Designing a minibinder against a plant C2 domain

The target is a C2 domain-containing protein from the plant order Brassicales, and the sequence used may be just one domain of it.

Target sequence: MEDLVGLLRIRVKRGMNLVSRDSQSSDPFVVVTMGSQTLKTHRVENNCNPEWNDELTLAFNDHNQPVILEVYDKDTFTSHDKMGDAEIDIRPFLEIQAMGLQDLPDGTEVKRVKPSTDNCLAQESRIAFSNGKIVQDMVLKLRNVESGDVEIQIEWISVP

Starting binder, 93 residues: QSEFERKLAEFRRLLEELKALNRENEGDEELRDLLEITEQMERQMNDPDFDDDDFFFGDGDDDDGYEALLHTLNNYIRFARKLLRHFRRRRRQ

The two are predicted to dock like this:
Amino acid sequence: MEDLVGLLRIRVKRGMNLVSRDSQSSDPFVVVTMGSQTLKTHRVENNCNPEWNDELTLAFNDHNQPVILEVYDKDTFTSHDKMGDAEIDIRPFLEIQAMGLQDLPDGTEVKRVKPSTDNCLAQESRIAFSNGKIVQDMVLKLRNVESGDVEIQIEWISVP
Amino acid sequence: QSEFERKLAEFRRLLEELKALNRENEGDEELRDLLEITEQMERQMNDPDFDDDDFFFGDGDDDDGYEALLHTLNNYIRFARKLLRHFRRRRRQ
């Protein structure tokens, strides 16, 4: 039986240097999937450096499911074209969240996560204390595409 | 009505119950914060760019994306019900 442990909120901030598949600019949007759950951002028309700033909230259960981010180009008349993908590695974040840290000054850095072959980070990622909670900022290097990064922030929402 | 529409209507009913509870408990900041999150969930499900007919996420299989969206909505319903149970108990303190 799946029990709700908490909520994982993913703020999908922006894309950077996203590919264009045609002579026209892309209309990109982001899909995030965790297990059987899926959510998407709005699309940003004609922009390879979109600023979505959408918050996608996923229910977190005890099952260890990968979190997959995919970028698509919206096409009004045909199927969406894929513009790359990444896995969001939430394991370091969950470890820090489980420590139950409290009463730290805003901006206190708790951990840095380095790019590795086991993650999709384009640069060092910071886990820090902000407004009474732990957040992690990530820049993800998209796979299966010539170029593109996506900036996100994740946070935990406790469910009483 | 489709299954999605029935589930969304149920989620909206739960959201209205939470709003009513929040009006009765204006000093409860945790309730207010969780209500805002619940309202965002409803907006996410009511996205005007969402096309639930033919085109969806992934590699072009519309049925897989539709089922995944239903699963997300079911989790939101469970969340809203859990909040209602919790804050209804609390208001007796």

The target's site includes strand residues Gln37 to Lys40 and Glu55 to Thr57, a nonpolar patch around Leu4, Leu7, Ile157, Val159 and Pro160, and the loop residue Arg43. The binder meets it with its second and third helices and the loop between them. All structures and binding effects here are model predictions, so experiments might tell a different story.

Every mutation is in the binder. Each design is made from, and compared with, the best design so far, initially the starting binder.

What does His86Phe do in the third helix, where the histidine rests against the target's Pro160?

Result: The swap is predicted to be harmless but no help, and is not kept. Phenylalanine also rests on Pro160, suggesting that either flat ring suits the proline.

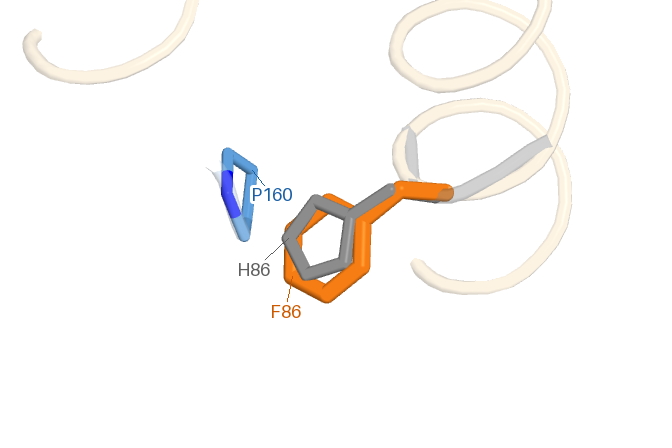
His86Phe beside the target's Pro160, with the old side chain gray, the new one orange and target residues blue. The close-ups each come from a single predicted structure, whose polar contacts are dashed; the description keeps to bonds found in a majority of the models.

How does Asp47Glu + Phe79Tyr fare? Asp47, in the second helix, forms a salt bridge with the target's Lys40, while Phe79, in the third, sits against the target's Leu4, Leu7 and Val159.

Result: This design ranks lower and is dropped. Glu47 has no lasting target contact, while Tyr79 keeps the same neighbors. The lost bridge or a hydroxyl in nonpolar surroundings could be responsible, but the two cannot be separated.

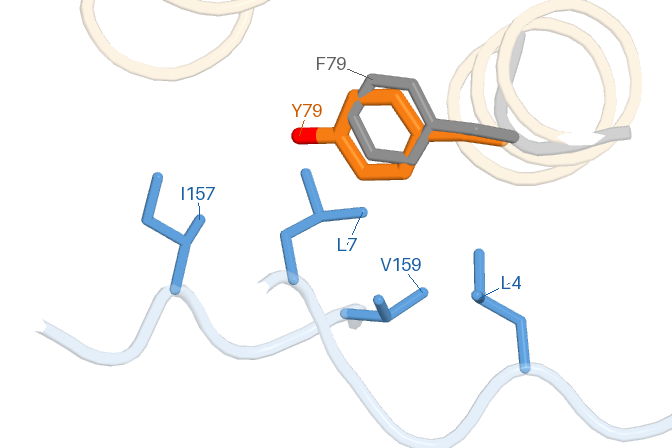
Phe79Tyr with the target's Leu4, Leu7, Ile157 and Val159.

What about Phe79Leu alone, against those same nonpolar residues?

Result: The rank is essentially unchanged, so phenylalanine stays. Leucine reaches the same partners, suggesting that a ring is unnecessary. Elsewhere, the binder's Gln44 gains a hydrogen bond to the target's Thr57 backbone, and its Met41 leaves the target's Leu7.

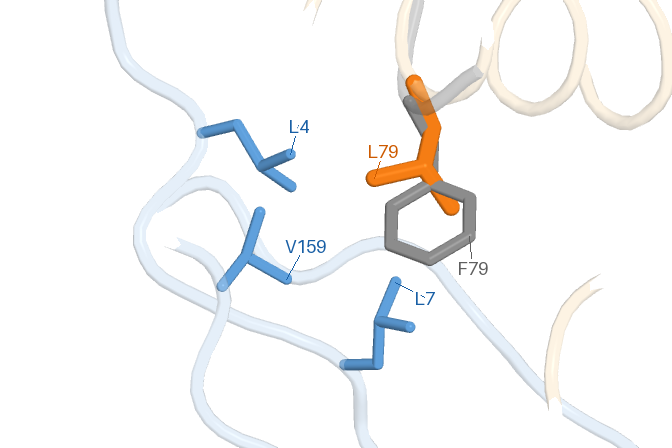
Phe79Leu with the target's Leu4, Leu7 and Val159.

What follows from Ala68Thr + Thr72Tyr in the third helix? Ala68 touches the target's Thr38, and Thr72 hydrogen-bonds to that residue's backbone while leaning on the target's Leu39.

Result: The pair is predicted to be very harmful and is discarded. No reliable binding arrangement emerges, so the new contacts are unknown. Both side chains grow and may crowd the target strand, though neither can be blamed individually.

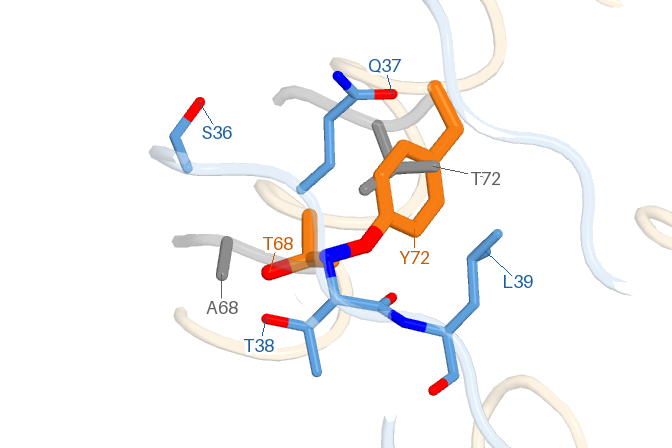
Ala68Thr + Thr72Tyr with the target's Ser36, Gln37, Thr38 and Leu39.

How does Gln40Ile change things? This second-helix glutamine lies against the target's Glu55 and hydrogen-bonds to its backbone.

Result: Isoleucine ranks lower, and glutamine stays. The new side chain only grazes the target's Arg9 and Glu55. Although the binder's Gln44 picks up a bond to the Glu55 backbone, a nonpolar side chain at 40 probably suits these charged surroundings poorly.

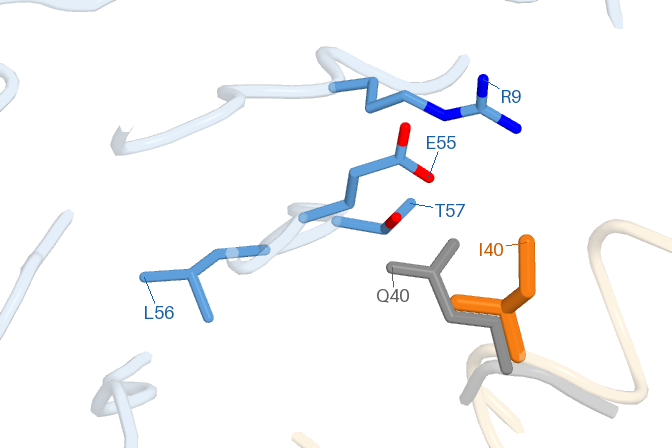
Gln40Ile with the target's Arg9, Glu55, Leu56 and Thr57.

What happens with Pro48Gln + Asp49Tyr, late in the second helix? Pro48 makes no lasting target contact, and Asp49 forms a salt bridge with the target's Arg43.

Result: Together they are predicted to be helpful, and this becomes the best design so far. Gln48 lies against the target's Leu39 and Lys40 and hydrogen-bonds to the Lys40 backbone, while Tyr49 has no steady partner. The binder's Asp51 and Asp53 take over the bridges to Lys40 and Arg43 from positions 47 and 49. Its Gln44 gains a hydrogen bond, while Thr72 and Asn75 lose theirs.

Removing proline may relax the helix, and glutamine offers a hydrogen-bond donor that proline lacks. Still, neither mutation is tested alone, so the credit belongs to the pair.

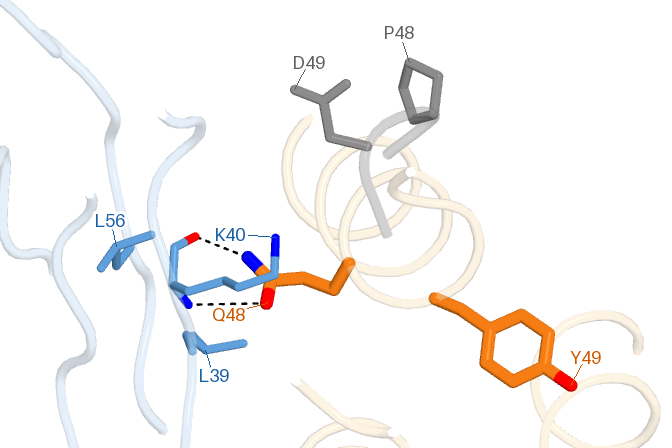
Pro48Gln + Asp49Tyr with the target's Leu39, Lys40 and Leu56, the old binder laid onto the new pose.

What is the effect of Ala68Gly, now that this third-helix alanine only brushes the target's Ser36, Gln37 and Thr38?

Result: Glycine ranks higher and is carried forward alongside Gln48 and Tyr49. Its backbone hydrogen-bonds directly to the backbone of the target's Thr38. The binder's Phe57 settles onto the target's Thr38, Leu39 and Lys40, while its Phe56 leaves Thr38 and its Met41 and Gln44 lose contact with the target's Thr57. Glycine usually destabilizes helices, but here losing the methyl group probably lets the backbones approach more closely.

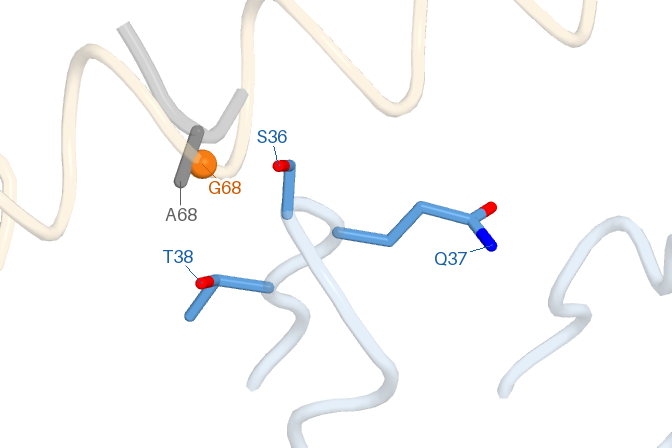
Ala68Gly with the target's Ser36, Gln37 and Thr38.

Does Lys82Ile matter, where the third-helix lysine leans on the target's Val159?

Result: The prediction is neutral, and lysine is retained. Isoleucine reaches the target's Leu4 as well as Val159. Meanwhile, the binder's Phe55 and Phe56 gain contacts as Phe57 loses its own, so gains and losses may cancel.

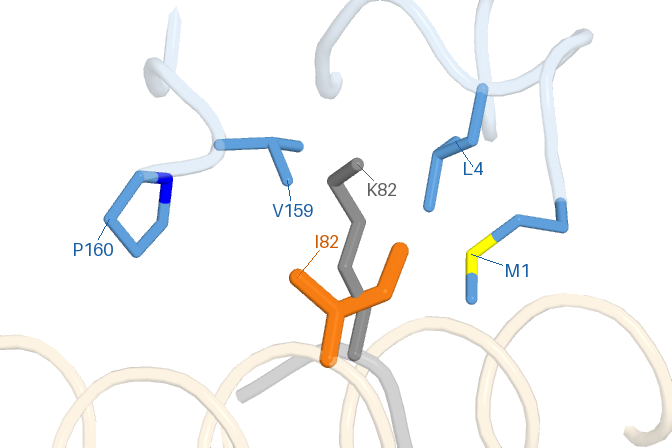
Lys82Ile with the target's Met1, Leu4, Val159 and Pro160.

Where does Leu34Tyr + Arg78Val lead? Leu34, in the second helix, touches the target's Pro160, and Arg78, in the third, skims the target's Met1 and Glu2.

Result: The design ranks about level and is set aside. Tyr34 keeps Pro160, lies against the target's Ser158 and hydrogen-bonds to its backbone. Val78 and the binder's Lys82 both meet the target's Leu4. These added contacts do not explain the unchanged rank.

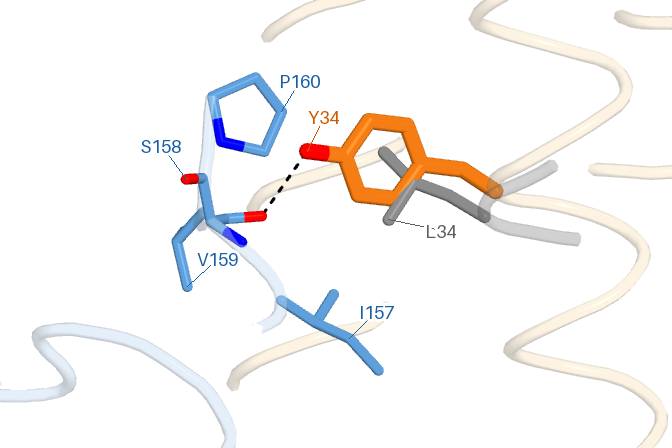
Leu34Tyr with the target's Ile157, Ser158, Val159 and Pro160.

How about Thr72Val? In the best design so far, this threonine again hydrogen-bonds to the target's Thr38 backbone and touches Leu39.

Result: Valine is predicted to be harmless, without earning a place. It gives up the hydrogen bond and nestles against the target's Gln37 and Leu39, while the binder's Phe57 loses some contact. Valine is close to threonine in shape, so fit may matter more than the hydroxyl.

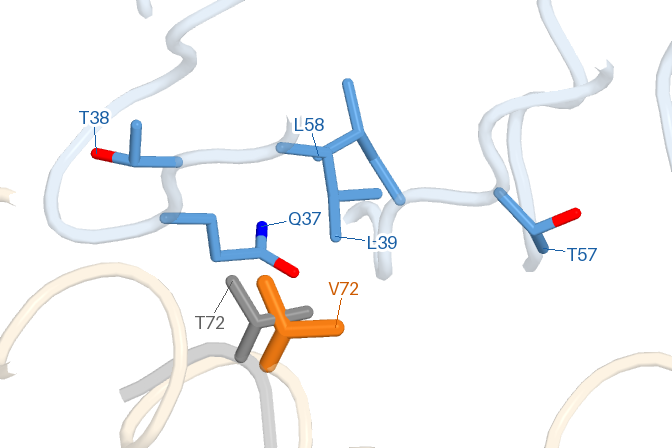
Thr72Val with the target's Gln37, Thr38, Leu39, Thr57 and Leu58.

What comes of Glu30Gln + His86Phe? Glu30, in the second helix, is just within reach of the target's Pro160, on which His86 rests.

Result: The rank holds steady, and neither is kept. Gln30 stays at the fringe and Phe86 lies on the proline, so the interface apparently changes little.

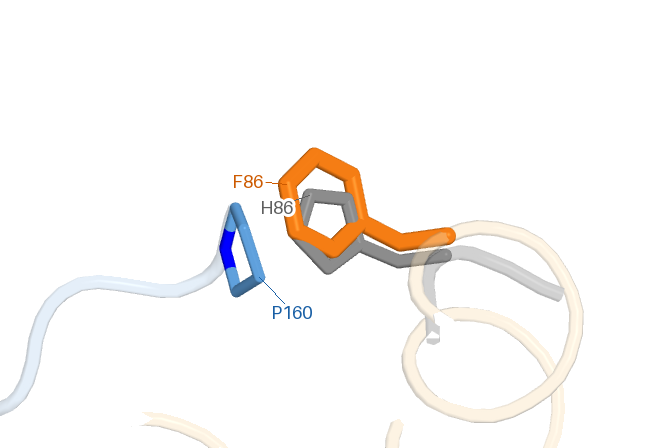
His86Phe with the target's Pro160.

What does Leu34Tyr do by itself, replacing the leucine against the target's Pro160?

Result: It makes no real predicted difference, and leucine remains. Tyrosine again touches the target's Ser158 and Pro160 and bonds to the Ser158 backbone. A hydrogen bond near a chain end may do little more than replace one to water.

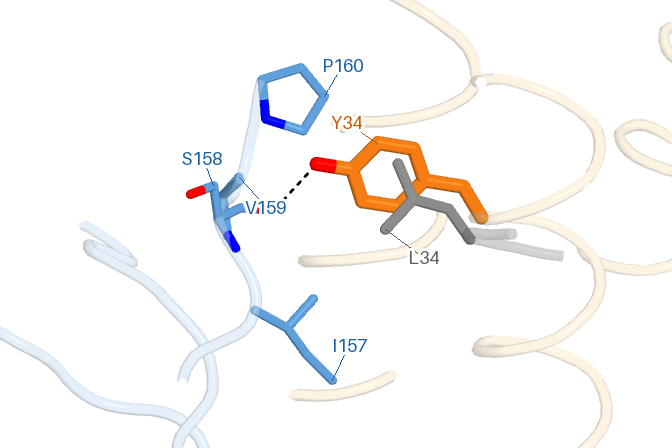
Leu34Tyr with the target's Ile157, Ser158, Val159 and Pro160.

And His86Phe alone, at the target's Pro160, now that Gln48, Tyr49 and Gly68 are present?

Result: Once more it ranks about the same and is left out. The proline contact persists, again suggesting interchangeable rings, while the binder's Phe57 slips off the target's Thr38 and Leu39.

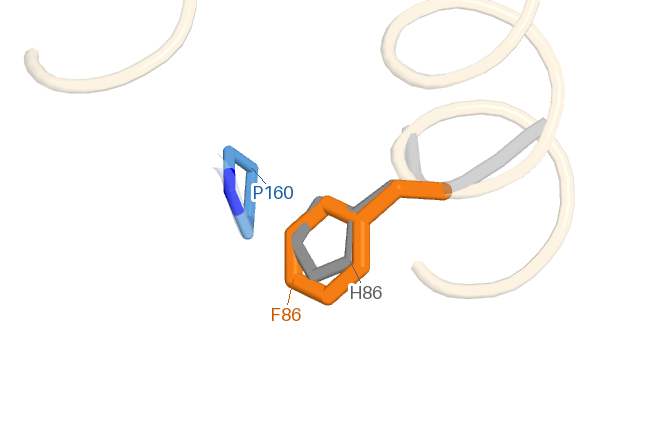
His86Phe next to the target's Pro160.

Does Leu84Val have an effect, at a third-helix position with no lasting target contact?

Result: The change is predicted to be harmless but is not adopted. Valine also stays clear of the target, the likely reason. The binder's Gln44 regains its bond to the target's Thr57 backbone, without evident benefit.

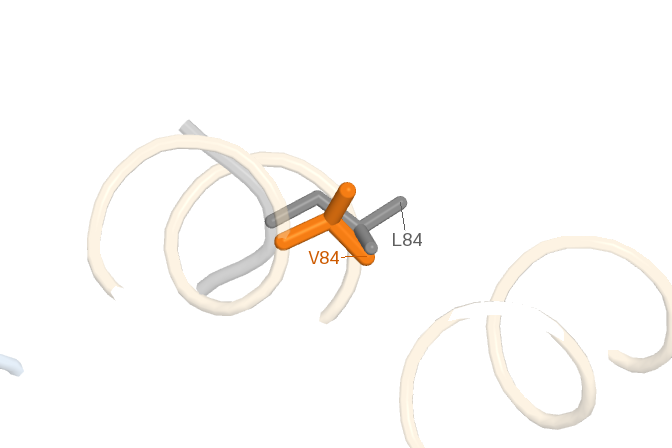
Leu84Val, with no target residue close enough to be drawn.

How does Asp53Tyr + His86Thr compare? Asp53, in the loop, lies against the target's Arg43 in a salt bridge, and His86 covers the target's Pro160.

Result: The pair ranks level and is not carried forward. Tyr53 has no steady target contact, and the binder's Phe57 leaves the target strand. Thr86 touches Pro160 and hydrogen-bonds to its backbone. Either the bridge contributes little or the new bond offsets its loss.

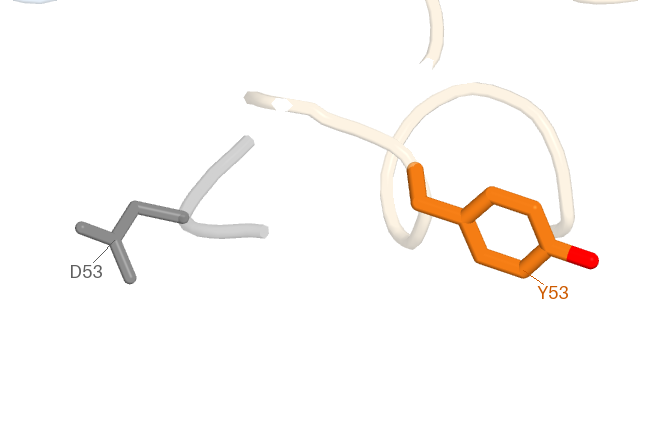
Asp53Tyr, the old binder laid onto the new pose, with no target residue close enough to be drawn.

What about Asp54Glu, a loop position in glancing contact with the target's Lys74?

Result: The predicted effect is negligible, so aspartate stays. Glutamate keeps the charge and still only grazes Lys74, which probably explains the tie. The binder's Phe57 loses touch with the target's Leu39.

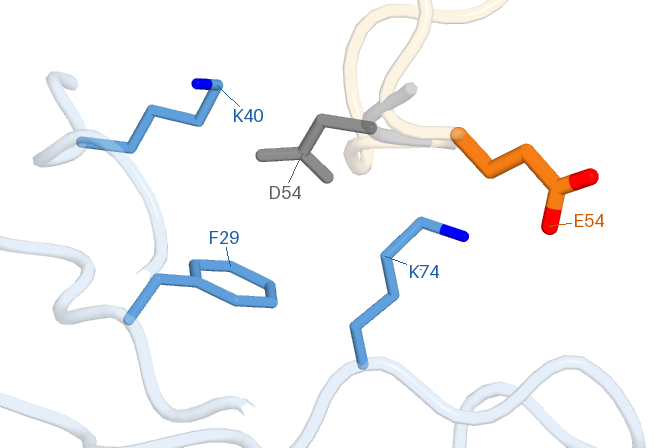
Asp54Glu with the target's Phe29, Lys40 and Lys74.

What happens with Asp53Pro + Phe79Ser? Asp53 bridges to the target's Arg43, and Phe79 sits against the target's Leu4, Leu7 and Val159.

Result: The rank scarcely moves, and the pair is not kept. Pro53 has no lasting partner, Ser79 only brushes the patch, and the binder's Phe57 loses its contacts. New ones may compensate: the binder's Met41 meets the target's Thr57, its Phe55 meets the target's Phe77, and its Lys82 bonds to the target's Leu4 backbone.

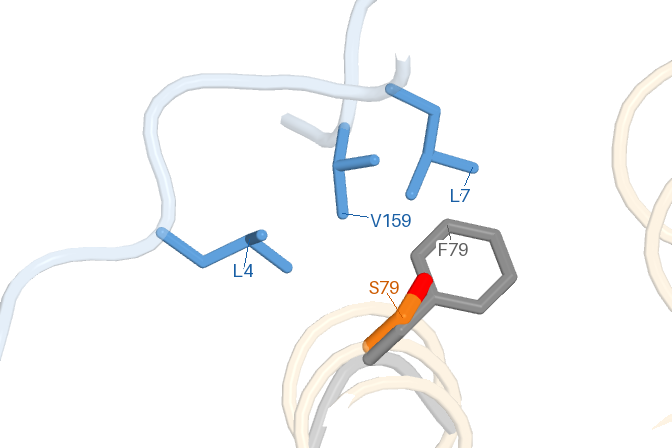
Phe79Ser with the target's Leu4, Leu7 and Val159.

The best design overall carries Pro48Gln + Asp49Tyr + Ala68Gly. It ranks far higher than the starting binder, and its interface is predicted with confidence.

Final sequence: QSEFERKLAEFRRLLEELKALNRENEGDEELRDLLEITEQMERQMNDQYFDDDDFFFGDGDDDDGYEGLLHTLNNYIRFARKLLRHFRRRRRQ

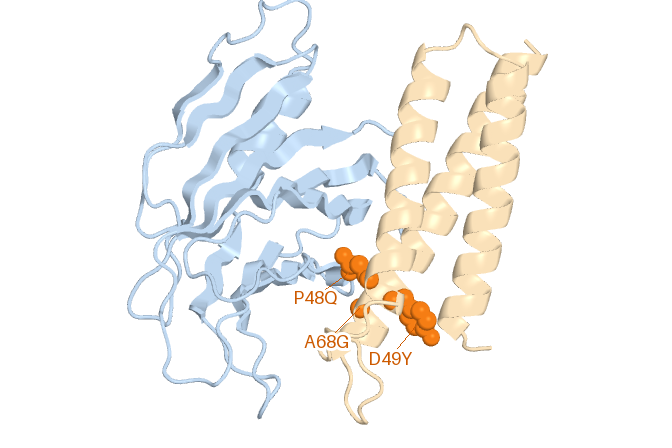
The whole final complex, with the target pale blue, the binder pale orange and side chains that differ from the start as orange spheres.

The predictions favor a close fit along the target strand from Thr38 to Lys40, with hydrogen bonds to its backbone. On the binder, that means glycine at 68, a compact threonine or valine at 72, and glutamine at 48, tested only together with Tyr49. They also favor polar glutamine at binder position 40, which in the final design bonds to the target's Arg9. The binder's Gln44 and Tyr76, never mutated, bond to the target's Glu55 and Thr57 backbones.

The target's nonpolar patch is covered by the binder's Leu34, Ile37, Met41, Phe79, Lys82, Leu83, His86 and Phe87. The positions tested there accept several side chains, and extra contacts bring no predicted gain. The binder's Asp53 salt bridge and shifting Phe57 contacts can also be lost without a drop in rank, at least alongside other changes.

The predictions argue against enlarging binder positions 68 and 72 together, placing isoleucine at 40, and combining Glu47 with Tyr79.